Student: Which surface of the target, a PTS EIIA type-4 domain-containing protein from Lactobacillaceae, does this nanobody cover?

Target: MSKLVLTSHGRFCEELKKSVELIFGEQPEIYTLPLLPEEGEADYIKKFEAIKAETNGEKLIVLADLMGGTPANQISKYVMKGEDIDLYTGMNMPMCISYLNAQMTGQPLNLINDATAGVKLLNDMLPKQ

Starting nanobody: QVQLVESGGGLVQAGGSLRLSCAASGSDFRLILMGWYRQAPGKQRELVAAINPFGELTYGDFVKGRFTISRGNAKNTVYLQMNSLSVEDTAVYYCAAIFVTPGMKQVEYWGQGTQVTVSS

Predicted starting complex, target first:
């Protein structure tokens, strides 16, 4: 069993969770880990360690807003140490929905494909006048 | 109280087709997943097909393009078109649905199951 962590510069991850919950109902097993303007790396790490303690060593699926940003860089250190974490970047709402669909159906994750498939220039798909 | 009313099972020859249907009735809840699971004797229940509120489809690996889930015109109705059936598809097929209550909680409902038997 895995747990989902959404992490971002600022409270984007919190608002993303709320948007997902408007559709799917409460998601108590989705954790949010914002990097706030007043926080340094130590503050961020302390919050992540609290999430790890609360999840009791279960596998974490971490979605970070930006590749190369502080959230992704800090979590990558845990991945490099061999912790049971799958770290994704470029977090968007289709990626979160892909996770929930997999959980509800008991199917393997397919986050990258589903996240990128949800990004379209809709003009190319609309009927011509 | 939600009820899942399912139909369409039965006996069919290998290579044949069946169409299952399921409708959810009596719900003030919002549907977020509806689909089909199956269980053969001595095996664990496994996903056959499901559809979410956006129309995104999920199939079990064993389906391999042979089955298609679709929405019906009636609210909270799904069909499972099963083609190229083999003896290995013999199982009880369960309709399942997940709803969100007004209290924002997910609730799972299951049909009684319908037997599908494929003879060689």
């Amino acid at each position: 069993m895995s747990k989902l962590v959404l992490t971002s510069h600022g409270r984007f991850c919190e608002e993303l969770k709320k948007s997902v919950e408007l559709i799917f109902g409460e998601q108590p097993e989705i954790y949010t880990l914002p990097l706030l303007p007043e926080e340094g790396e130590a503050d961020y790490i302390k919050k992540f360690e609290a999430i790890k303690a609360e999840t009791n060593g279960e596998k974490l699926i971490v979605l970070a807003d930006l590749m190369g940003g502080t959230p992704a860089n800090q979590i990558s250190k845990y991945v490099m140490k061999g912790e049971d974490i799958d770290l994704y970047t470029g977090m968007n709402m289709p990626m979160c929905i892909s996770y929930l669909n997999a959980q509800m159906t008991g199917q393997p994750l397919n986050l990258i494909n589903d996240a990128t498939a949800g990004v379209k220039l809709l003009n190319d798909m609309l009927p011509k006048q | 109280q939600v009820q899942l009313v399912e139909s369409g099972g039965g006996l069919v020859q290998a290579g044949g087709s069946l169409r299952l249907s399921c409708a959810a009735s009596g719900s003030d809840f919002r549907l977020i997943l509806m689909g089909w699971y199956r269980q053969a004797p001595g095996k664990q229940r496994e996903l056959v097909a499901a559809i979410n509120p956006f129309g995104e489809l999920t199939y079990g690996d064993f389906v391999k393009g042979r089955f298609t889930i679709s929405r019906g015109n009636a609210k909270n109705t799904v069909y499972l078109q099963m083609n190229s059936l083999s003896v290995e598809d013999t199982a009880v097929y369960y309709c399942a649905a997940i709803f969100v209550t007004p209290g924002m909680k997910q609730v799972e409902y299951w049909g009684q199951g319908t037997q599908v038997t494929v003879s060689s």

Tutor: It covers a helical patch, including I23, F24, I97, N101, M104 and T105, and neighbouring loops. All structures and outcomes here are computed predictions, with no assay behind them. Numbering is sequential along each chain, without an antibody scheme. Each candidate modifies the reference, the best design so far.

Student: What about P53V/M104K? Binder P53 grazes target F24, while binder M104, in CDR3, rests on target G25 and E26 and shares a backbone hydrogen bond with E26.

Tutor: It comes out far ahead in the prediction and becomes the reference. V53 grazes target I23, and K104 keeps the backbone bond. Lysine may suit the acidic E26, though either replacement could be responsible.

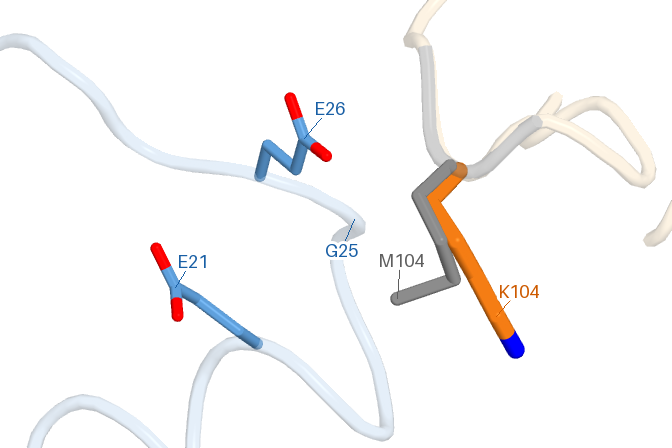
M104K beside target E21, G25 and E26, with the old side chain gray, the new orange and target residues blue. Dashes in these pictures mark polar contacts in a single prediction; the text follows the consensus of the predictions, so the two can differ.

Student: And I32W/G103N? I32, in CDR1, sits against target F24 and M104; G103 skims target E26.

Tutor: That falls far behind, with no reliable placement on the target. Tryptophan may be too bulky, or CDR3 may need glycine's flexibility.

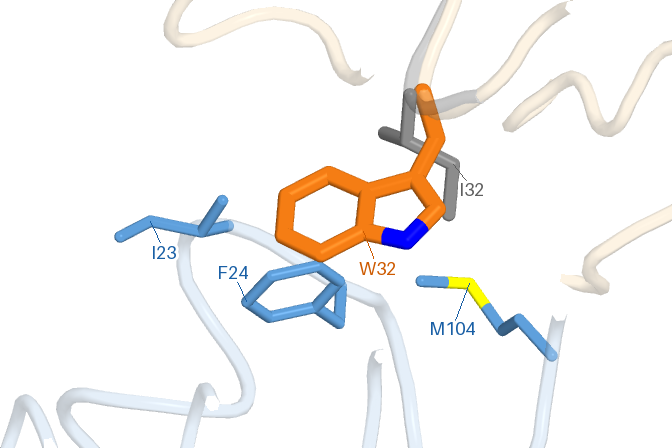
I32W overlaid on the reference pose, near target I23, F24 and M104.

Student: What of R30N/L33V, in CDR1? R30 hydrogen-bonds to the target backbone at L22 and I23, and L33 contacts target M104 and T105.

Tutor: It comes out behind. N30 has no lasting contact, and V33 holds only target M104. Both side chains probably lack reach.

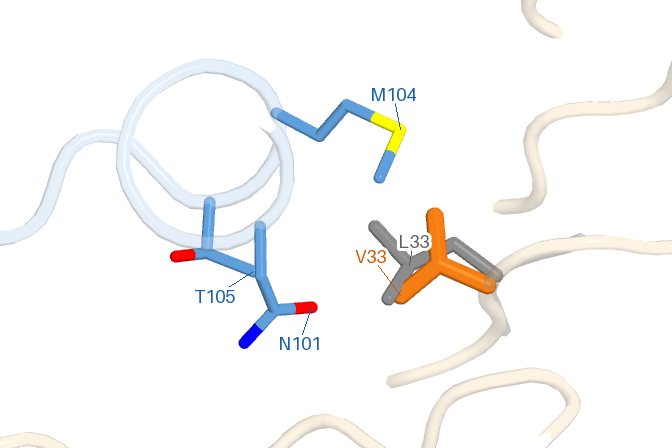
L33V beside target N101, M104 and T105.

Student: How does T58Y/V100F fare? T58, in CDR2, meets target T105 and Q107; V100, in CDR3, meets target F24 and G25.

Tutor: Far behind. Y58 hydrogen-bonds to target N101 and F100 adds target I23, but binder R30 loses its bond to I23, N52 its bond to N101, and K105 its salt bridge to target E26. The rings may shift the whole interface.

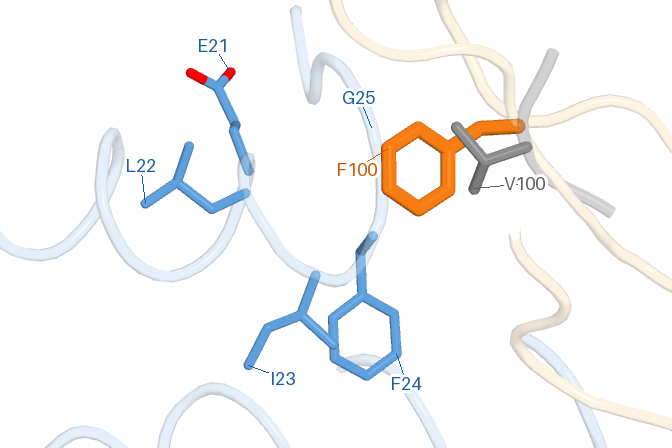
V100F beside target I23, F24 and G25.

Student: And E56D/I98L? E56, in CDR2, brushes target I97, and I98, in CDR3, leans on target M104.

Tutor: The prediction puts it behind. D56 has no stable partner, while L98 still meets target M104. Shorter reach or altered branching could be the cost.

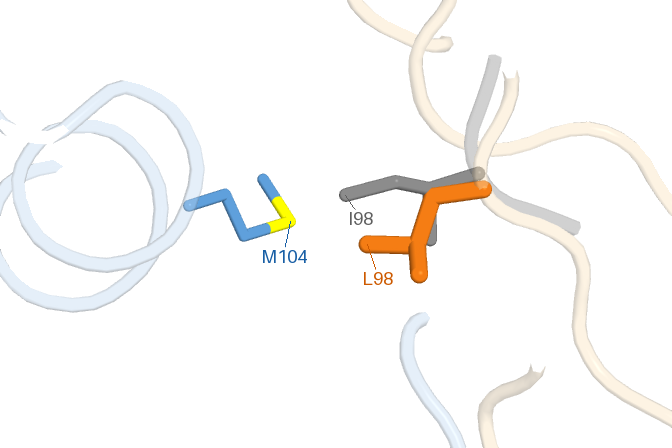
I98L beside target M104.

Student: What about L33Y/K104N? L33 covers target M104 and T105, and binder K104 has its backbone bond to target E26.

Tutor: This candidate lands far behind, without a dependable pose. Tyrosine may crowd the helix, and asparagine removes a possibly useful charge.

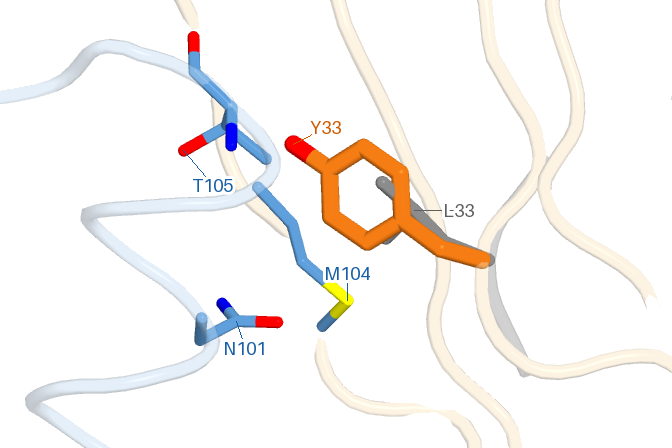
L33Y overlaid on the reference pose, near target N101, M104 and T105.

Student: And L33I/Y59F, changing that same leucine and a CDR2 tyrosine that skims target Q107?

Tutor: It comes out about level, so the reference stays. I33 keeps target M104 but loses T105, and F59 still skims Q107. Both retain hydrophobic bulk, which may explain the tolerance.

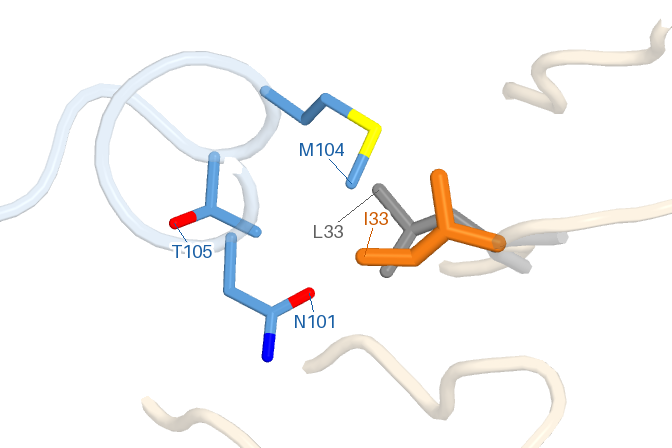
L33I beside target N101, M104 and T105.

Student: What does A50L/T58L do in CDR2? A50 lightly touches target T105, and T58 lies against target T105 and Q107.

Tutor: It drops far behind, and no convincing pose emerges. Two larger side chains may not fit around T105.

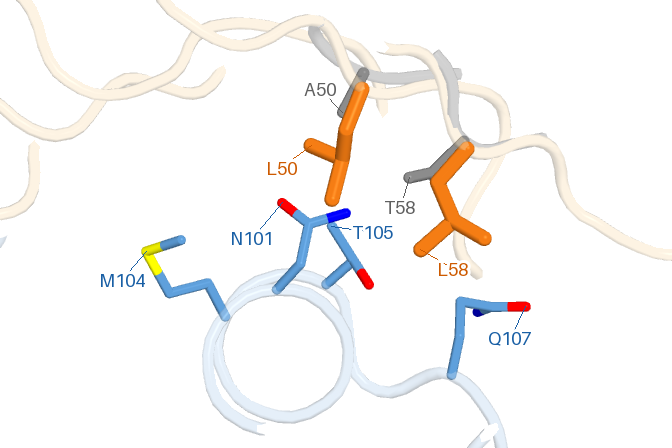
A50L/T58L overlaid on the reference pose, near target T105 and Q107.

Student: How about R30V/L33T? R30 bonds to the target backbone at L22 and I23, and L33 rests on target M104 and T105.

Tutor: Far behind, with its placement uncertain. Valine cannot make arginine's side-chain hydrogen bonds, and threonine offers less hydrophobic surface, so CDR1 plausibly loses both holds.

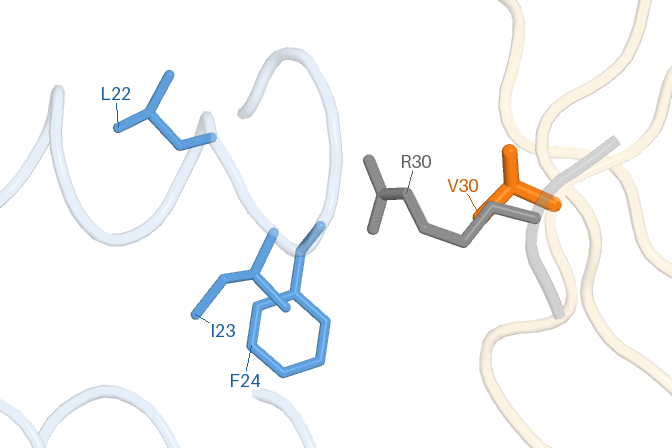
R30V overlaid on the reference pose, near target L22, I23 and F24.

Student: And T58S/V100D? T58 contacts target T105 and Q107, while V100 covers target F24 and G25.

Tutor: The pair comes out far behind and lacks a trustworthy pose. Burying a charge against phenylalanine is probably costly, though losing threonine's methyl group may contribute.

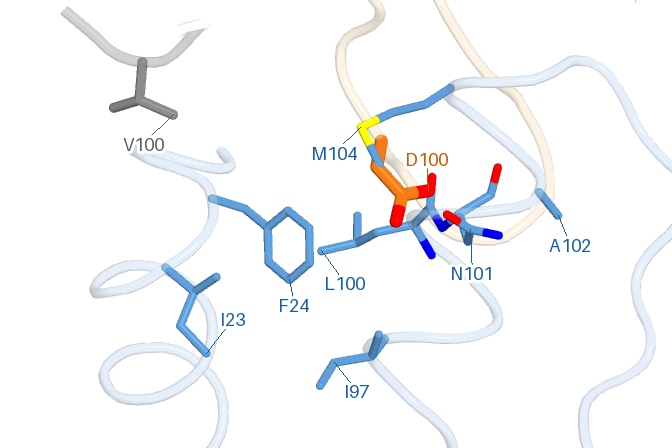
V100D overlaid on the reference pose, with target I23, F24 and M104.

Student: What if T58S accompanies a change to the leucine on target M104 and T105, as L33K/T58S?

Tutor: It also trails by a wide margin, with no settled pose. Lysine may be unwelcome against methionine, but T58S is shared with the previous candidate and could hurt both.

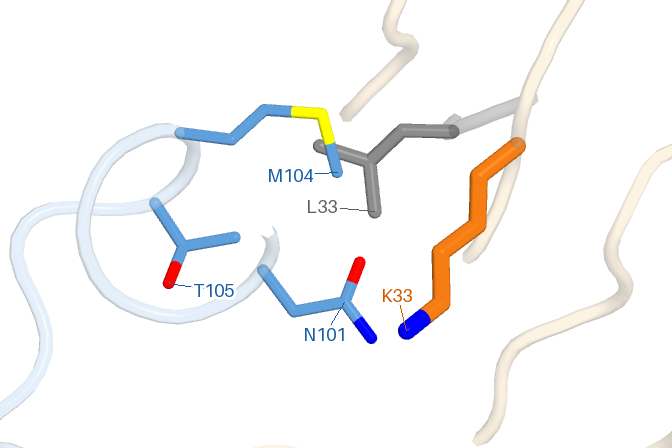
L33K with target N101, M104 and T105.

Student: What about L33W/N52Q? L33 lies on target M104 and T105, and N52, in CDR2, hydrogen-bonds to target N101.

Tutor: It falls far behind in the prediction. W33 keeps both contacts, but Q52 loses the bond and only brushes target F24, I97 and N101. Binder E56 also ends up near target D114, so repulsion may compound the loss.

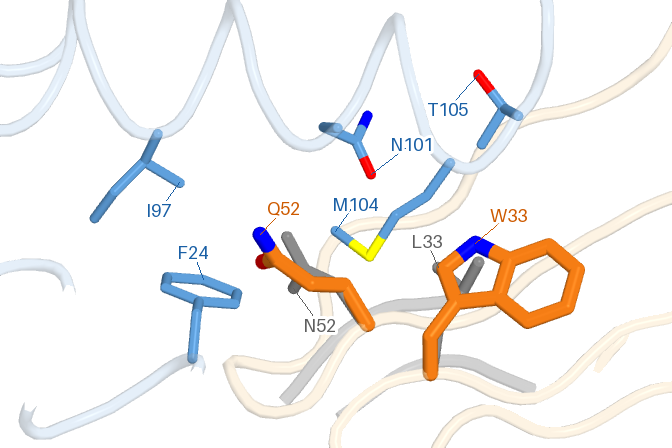
L33W/N52Q beside target F24, N101, M104 and T105.

Student: And D28S/E56I? D28, in CDR1, has no persistent contact, and E56 brushes target I97.

Tutor: Essentially a tie, so neither is kept. S28 remains unengaged and I56 only grazes target N101, so the interface appears little altered.

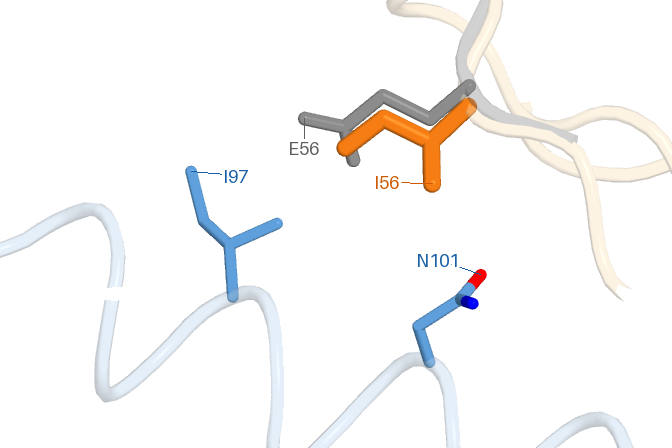
E56I beside target I97 and N101.

Student: How does E56Q/I98W do, replacing that glutamate and the isoleucine against target M104?

Tutor: It comes out behind, although Q56 hydrogen-bonds to target N101 and W98 still meets M104. Both candidates that replace I98 trail, suggesting its shape matters, but the contacts do not explain why.

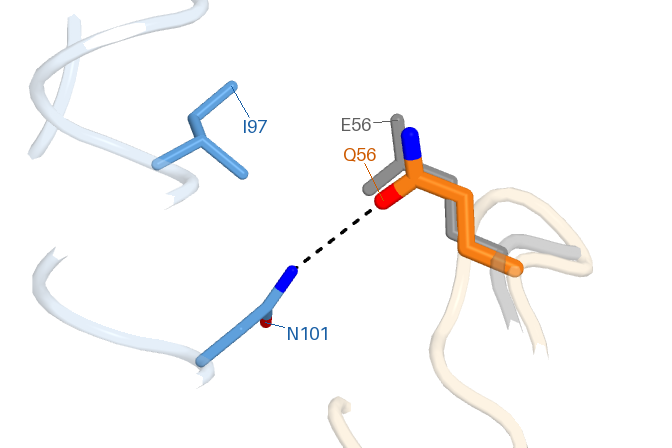
E56Q beside target I97 and N101.

Student: What of A50Q/Q106W? A50 skims target T105, and Q106, in CDR3, hydrogen-bonds to the backbone of target F24.

Tutor: The prediction places it far behind, with no credible pose. Tryptophan may forfeit that bond, and position 50 may have little room.

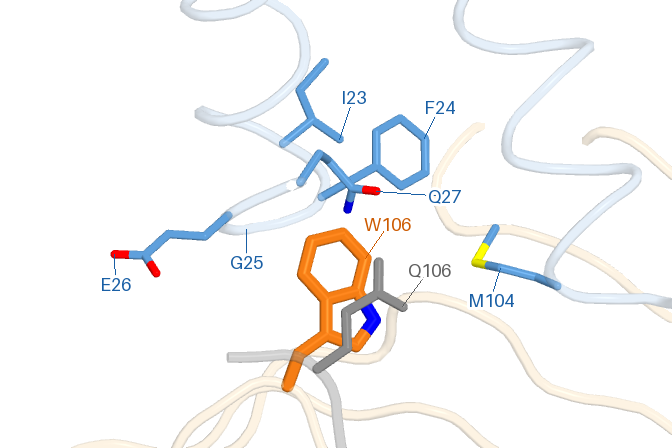
Q106W overlaid on the reference pose, near target F24, G25 and E26.

Student: And F54L/E56W, in CDR2? F54 lies against target I23, F24 and I97, and E56 brushes I97.

Tutor: This comes out ahead and becomes the reference. L54 retains only I97, but W56 spreads across target P94, I97, S98, N101 and D114, and binder V53 settles onto F24. The broad indole ring plausibly covers surface that glutamate leaves open, although its effect is not separated from F54L.

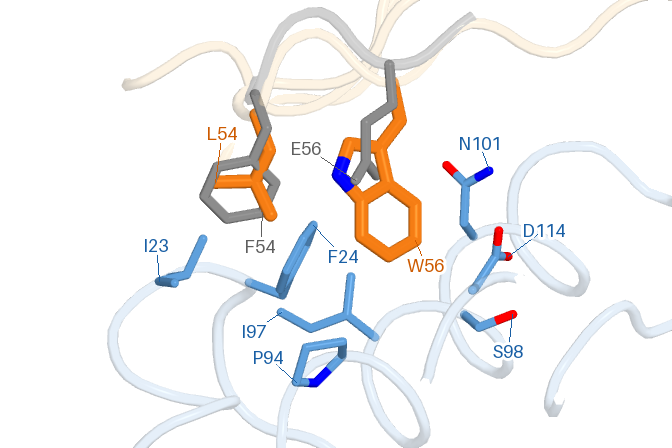
F54L/E56W beside target F24, P94, I97, S98, N101 and D114.

Student: What about V53P/W56I? V53 now rests on target F24, and W56 on the patch around target I97.

Tutor: It ends up far behind. P53 contacts target I23 and F24, but I56 merely skims I97 and N101. Binder Y37 and K104 lose their bonds to the target backbone at M104 and E26. Losing the ring's coverage is a likely cause, though proline may also reshape the loop.

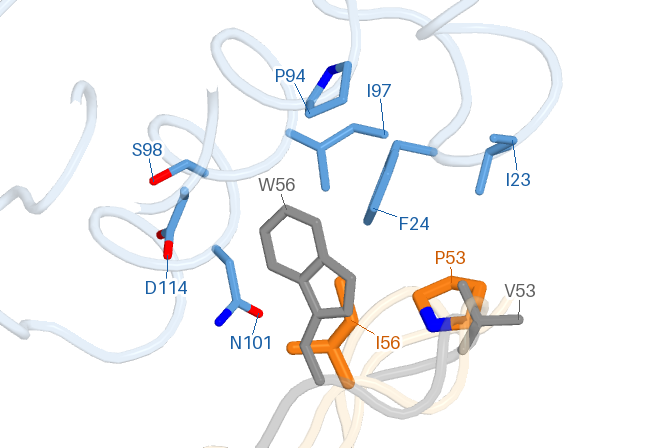
V53P/W56I beside target I23, F24, I97 and N101.

Student: And N52D/G103E? N52 hydrogen-bonds to target N101, and G103 grazes target E26.

Tutor: About even, leaving the reference unchanged. D52 keeps the bond, probably because aspartate matches asparagine's length, and E103 still only grazes E26. Glycine therefore looks dispensable, which points toward I32W as the trouble in I32W/G103N.

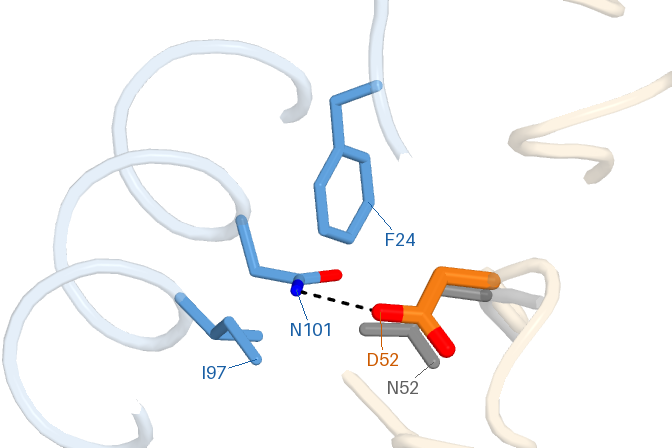
N52D beside target F24, I97 and N101.

Student: Which design is best overall?

Tutor: The one carrying P53V/F54L/E56W/M104K, far ahead of the start in the prediction and with a confidently modelled interface.

Its sequence: QVQLVESGGGLVQAGGSLRLSCAASGSDFRLILMGWYRQAPGKQRELVAAINVLGWLTYGDFVKGRFTISRGNAKNTVYLQMNSLSVEDTAVYYCAAIFVTPGKKQVEYWGQGTQVTVSS

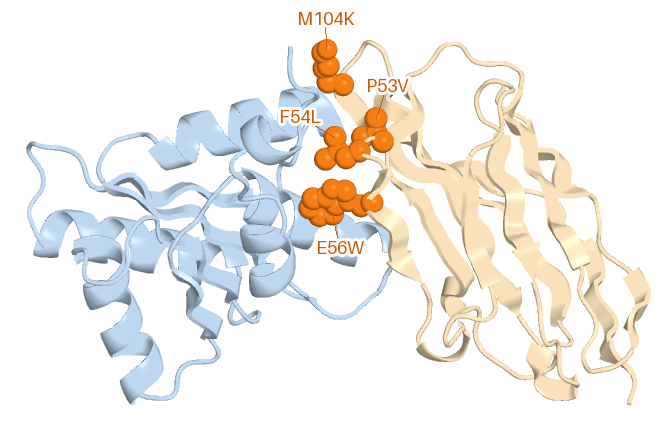
The final complex, with the target pale blue, the binder pale orange and side chains that differ from the start as orange spheres.

Student: So what does this target want from a binder?

Tutor: The predictions favor medium-sized hydrophobic side chains at the centre: binder I32, V53 and V100 on target F24, and I98 with leucine or isoleucine at 33 on target M104. Around target I97, they favor a broad ring at binder 56 alongside L54.

They also favor polar groups with suitable reach. Binder R30, Q106 and framework Y37 bond to the target backbone, asparagine or aspartate at 52 bonds to target N101, T58 sits by target T105 and Q107, and K104 and K105 meet target E26.

Because the replacements come in pairs, individual preferences remain inferences. Still, the predictions argue against shortening binder R30, enlarging positions 32, 50 or 58, replacing I98, or putting charges or aromatic rings at 33 and 100.